# Minibinder edits against a Bacillota site-specific integrase

The target is a site-specific integrase from Bacillota, possibly a single domain of it.

Target sequence: MEEQNTFMEVLDGHRLKAAFIILLSTGCRIGELLALTWDNVSSDEGTIRISRTLQRVNTFEENSNTKTKLIYVSPKTDKGNRTIPILQDVMSLLLQHREIQHQEQSIAQDIYEYNNLVFATELGRPIDPENFTRTFKSLLKKAGLNENINIHALRHTFATRGLENGIEIKVMQEILGHSSISVTGDIYSHVLPDKKRESIEKLNDLFKASTNDKIS

Starting binder: MIEFVKKLLELFEKAEKEGFKGMETLKRQAEKIEKEYDEEEAIKQAKILKGIFRDVIGNEEFDEALDEFR

All structures and effects on binding described here come from computed models of the complex, not from measurements.

## D55S

Bearing the D55S edit, the binder is predicted to bind the target more strongly. In the starting design, D55 on helix 3 hydrogen-bonds to the target's T121, L123 and R125 and forms a salt bridge with R125, but it also sits close to the target's negatively charged E122. Serine gives up those bonds, hydrogen-bonds to E122 and stays against L123, while binder I52 loses its contact with E122. Relief of charge repulsion probably outweighs the lost interactions. This candidate becomes the current lead.

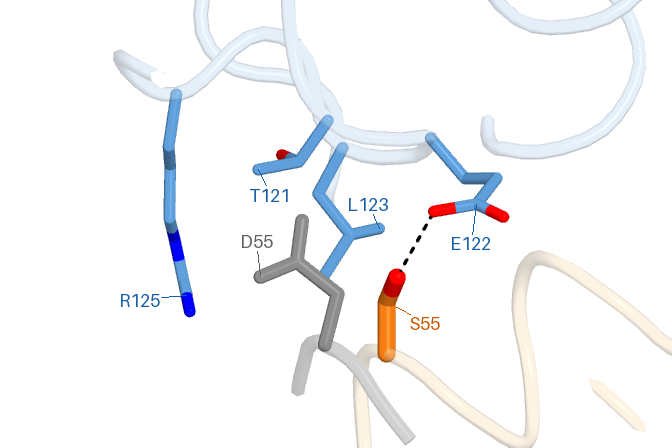
D55S beside target T121, E122, L123 and R125, with the old side chain in gray, the new one in orange and target residues in blue. These views use one predicted model apiece and draw its polar contacts as dashes; a bond that most other predictions lack is treated as absent in the text.

## V56I

Adding V56I to the binder is expected to make binding weaker. Valine and isoleucine at this helix 3 position both rest against target L123, so the extra carbon finds no new partner. The contacts do not explain the loss, and the current lead keeps V56.

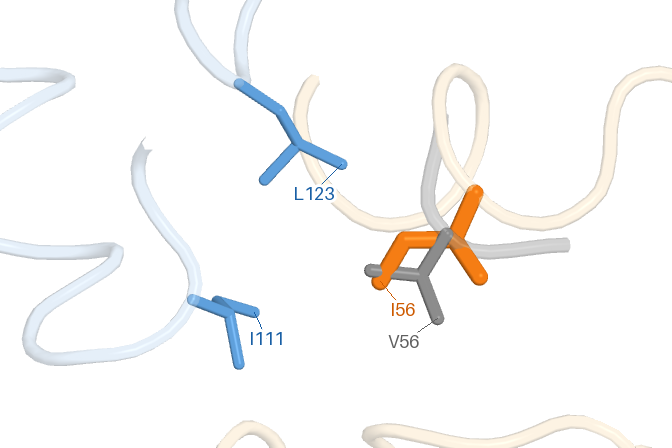
V56I with target I111 and L123.

## I48T+G51N

Predicted affinity after I48T+G51N is greatly reduced. On helix 3 of the current lead, I48 lies against Q103, E104 and I107 of a target helix, and G51 only grazes target E122. The candidate cannot be placed reliably on the target, so its contacts are unknown. Threonine may offer too little nonpolar surface, or asparagine may crowd a spot where glycine fits. Neither edit is kept.

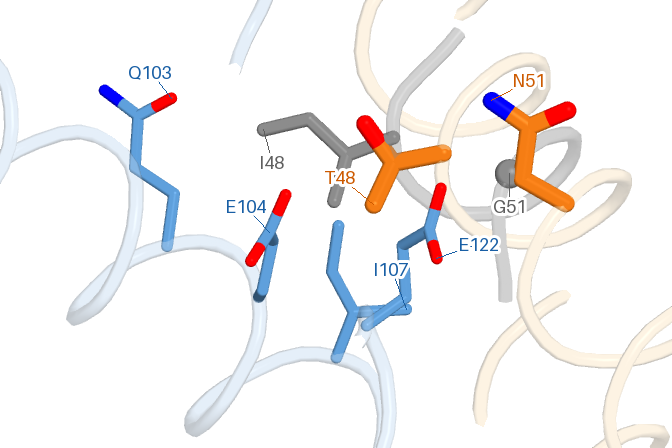
I48T+G51N with target Q103, E104, I107 and E122.

## T25F+Q45R

In models of the complex, the T25F+Q45R candidate binds far more favorably than the current lead. T25 on helix 2 only brushes target A108 and D110, whereas phenylalanine lies against A108, Q109 and I111, where the target helix runs into a loop. On helix 3, R45 contacts target I107 as glutamine did. Binder Q29 no longer packs against target Q109, nor binder V56 against target L123.

An aromatic ring covering a partly nonpolar patch is a plausible source of the gain, but neither edit is tested alone. Both are carried into the current lead.

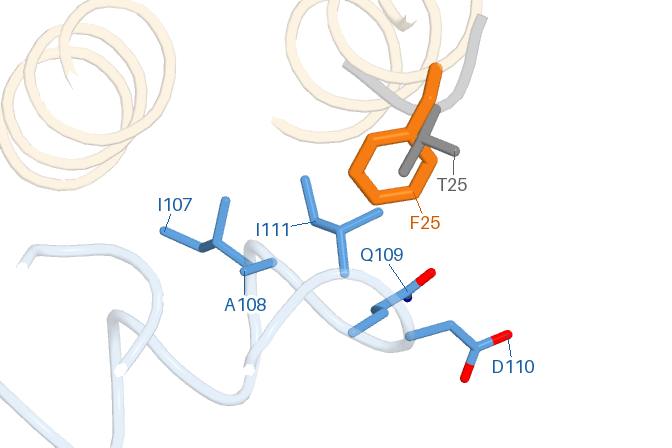
T25F with target I107, A108, Q109, D110 and I111.

## I52V

With I52V, the binder is predicted to hold the target much less strongly. I52 on helix 3 reaches both I107 and A108 of the target, while valine, one carbon smaller, reaches only A108. Binder R45 also loses I107, although binder V56 regains target L123. Close coverage of I107 seems to matter more than the recovered contact. The current lead keeps I52.

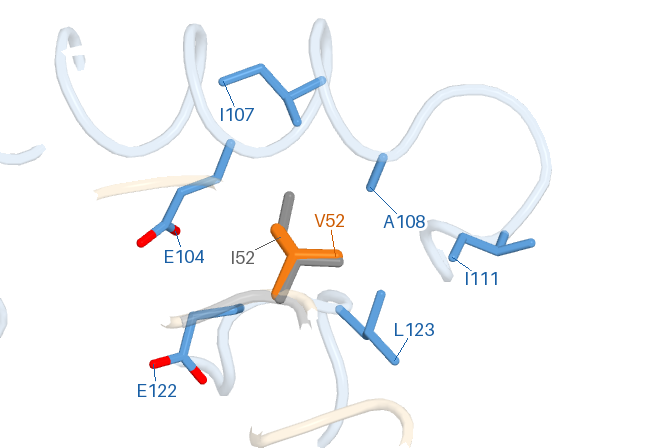
I52V with target E104, I107, A108, I111, E122 and L123.

## K44F

Adding K44F is expected to tighten binding. K44 on helix 3 has no consistent partner on the target, but phenylalanine there meets target I100. This likely extends the hydrophobic interface along the target helix, shielding more nonpolar surface from water without sacrificing an existing contact. K44F joins the current lead.

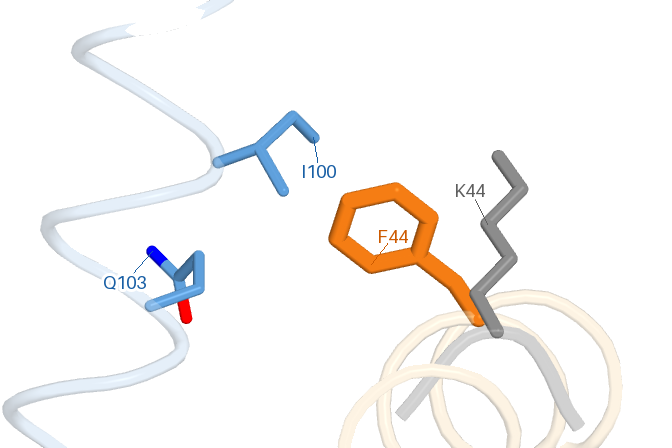
K44F with target I100 and Q103.

## G22Y

Computed affinity after G22Y is about the same. G22 sits in a binder loop and makes no lasting contact with the target, whereas tyrosine reaches target I111. Binder F25 already touches that residue, so a second ring may have little left to bury. The edit is not carried forward.

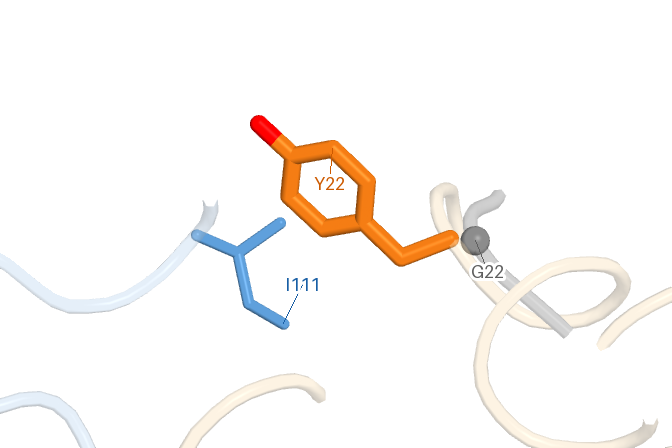
G22Y with target I111.

## S55Y

In the modelled complex, the S55Y candidate binds far less favorably than the current lead. S55 now sits against target E122 and L123. Tyrosine touches both and adds T121, but the binder shifts on the target and its I52 loses target A108. The ring appears too bulky to fit beside this target loop without disturbing the packing nearby. S55 stays.

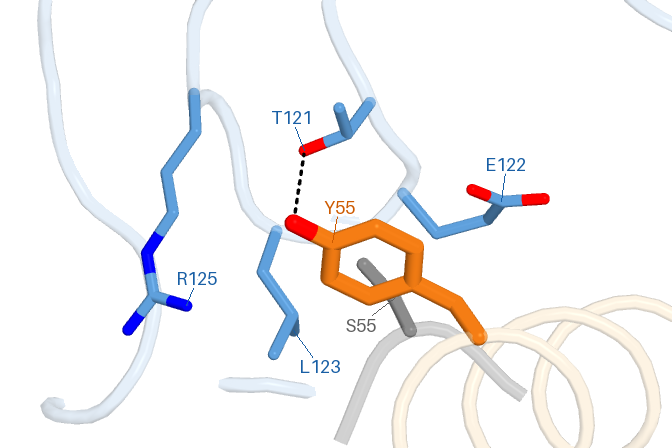
S55Y with target T121, E122, L123 and R125.

## G51D+I52V

Bearing G51D+I52V, the binder is predicted to bind much more weakly. In the current lead, G51 lies at the edge of target E122 and I52 covers target I107 and A108; the candidate has no dependable binding arrangement to compare. Aspartate could repel E122, but I52V causes a large loss even alone, so the share due to G51D is unknown. Both edits are dropped.

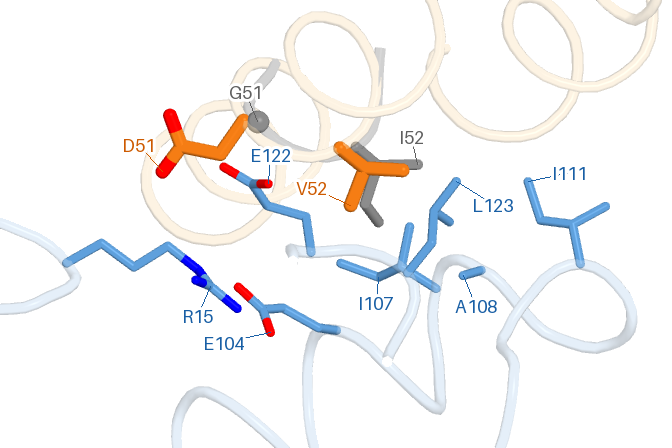
G51D+I52V laid onto the earlier design's pose, with target R15, E104, I107, A108, I111, E122 and L123.

## R45Y

Adding R45Y is expected to make binding much weaker. Arginine at this helix 3 position lies against target I107, and tyrosine keeps that contact while adding target Q103, so the contacts do not account for the loss. Arginine's flexibility or positive charge may suit this rather acidic face of the target better than a rigid, neutral ring. The current lead retains R45.

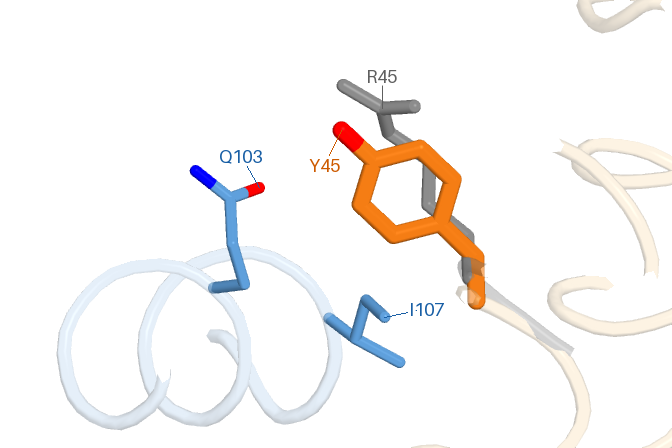
R45Y with target Q103 and I107.

## Q29M

Predicted affinity after Q29M falls sharply. Q29 on helix 2 hydrogen-bonds to the backbone of target I107. Methionine is similar in length but cannot donate a hydrogen bond, and it rests on target Q109 instead. Binder L49 also loses contact with I107, which suggests that the glutamine helps hold the surrounding hydrophobic residues in place. Q29 stays.

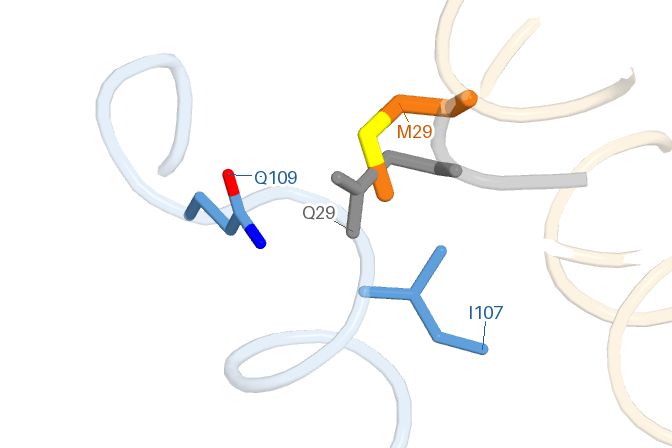
Q29M with target I107 and Q109.

## F25I+I52N

When the complex is modelled, the F25I+I52N candidate binds far less favorably than the current lead. Binder F25 and I52 together cover the target's I107, A108, Q109 and I111, and with both replaced the model finds no trustworthy placement. Isoleucine lacks the ring's reach, and asparagine brings a polar amide to a nonpolar site. Either could be responsible, and neither is kept.

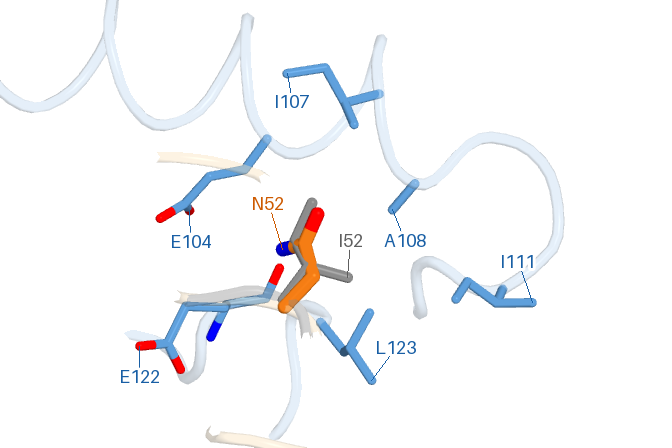
I52N laid onto the earlier design's pose, with target E104, I107, A108, I111, E122 and L123.

## R54A

Carrying R54A, the binder is predicted to bind less strongly. R54 on helix 3 forms a salt bridge with target E122, while the short, uncharged alanine has no stable contact with the target. Loss of the charge pair is the likely cause, in keeping with the earlier benefit of removing a negative charge near E122. The current lead keeps R54.

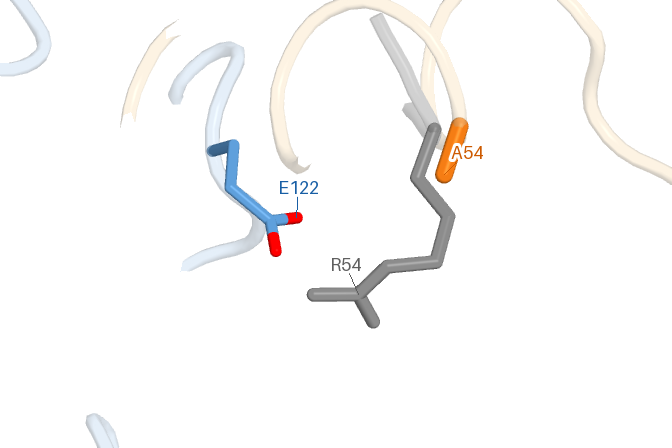
R54A with target E122.

## I48E

Adding I48E is expected to weaken binding greatly. Isoleucine fits against target Q103, E104 and I107, whereas the glutamate candidate has no well-defined position on the target. A carboxylate here would probably be costly to bury against I107 and could be repelled by E104. The edit is dropped.

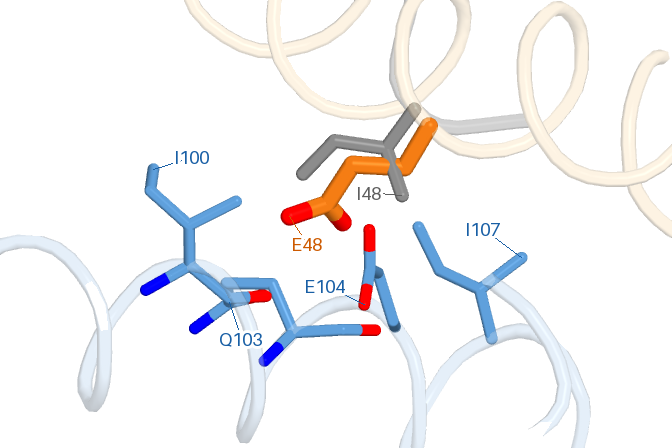
I48E laid onto the earlier design's pose, with target I100, Q103, E104 and I107.

## I48R+G51R

Computed affinity after I48R+G51R is much lower. Binder positions 48 and 51 lie by target E104 and E122 respectively, so arginines could in principle form salt bridges, yet no reliable complex emerges. Every candidate with a polar or charged residue at 48 fares poorly, which points to a need for hydrophobic packing there, though crowding at 51 may also contribute. The current lead is unchanged.

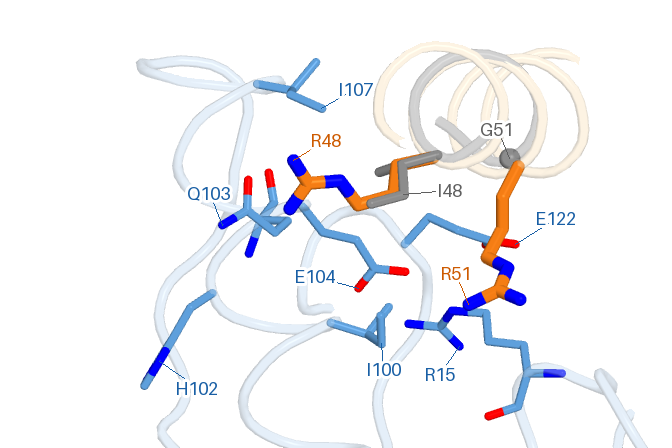
I48R+G51R laid onto the earlier design's pose, with target R15, I100, H102, Q103, E104, I107 and E122.

## T25F+K44F+Q45R+D55S

The best design overall carries T25F+K44F+Q45R+D55S. It is predicted to bind far better than the starting binder, and its interface is modelled with confidence.

Final binder: MIEFVKKLLELFEKAEKEGFKGMEFLKRQAEKIEKEYDEEEAIFRAKILKGIFRSVIGNEEFDEALDEFR

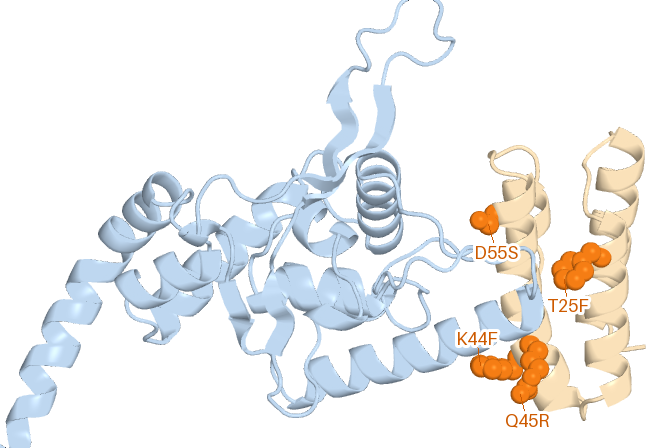
The whole final complex, with the target in pale blue, the binder in pale orange and side chains that differ from the start as orange spheres.

The predictions favor a binder that surrounds target I107 with nonpolar surface, supplied here by I33, I48, L49, I52 and the long side chain of R45. Isoleucine is preferred at binder positions 48 and 52 over the alternatives tried, and glutamine at 29 provides a hydrogen bond to the target backbone. Phenylalanines flank this center, with binder F44 on target I100 and binder F25 on target A108, Q109 and I111, although the gain with F25 is seen only together with R45. Near target E122, the models favor a positive side chain at binder position 54 and a small, neutral one at 55.

They disfavor polar or charged residues at binder position 48, a shorter side chain at 52, methionine at 29, tyrosine at 45 or 55, and isoleucine at 56. Glycine is the cautious choice at 51, where replacements are only tested alongside other edits. An added contact is not enough by itself: tyrosines at binder positions 22, 45 and 55 each reach another target residue without improving predicted binding.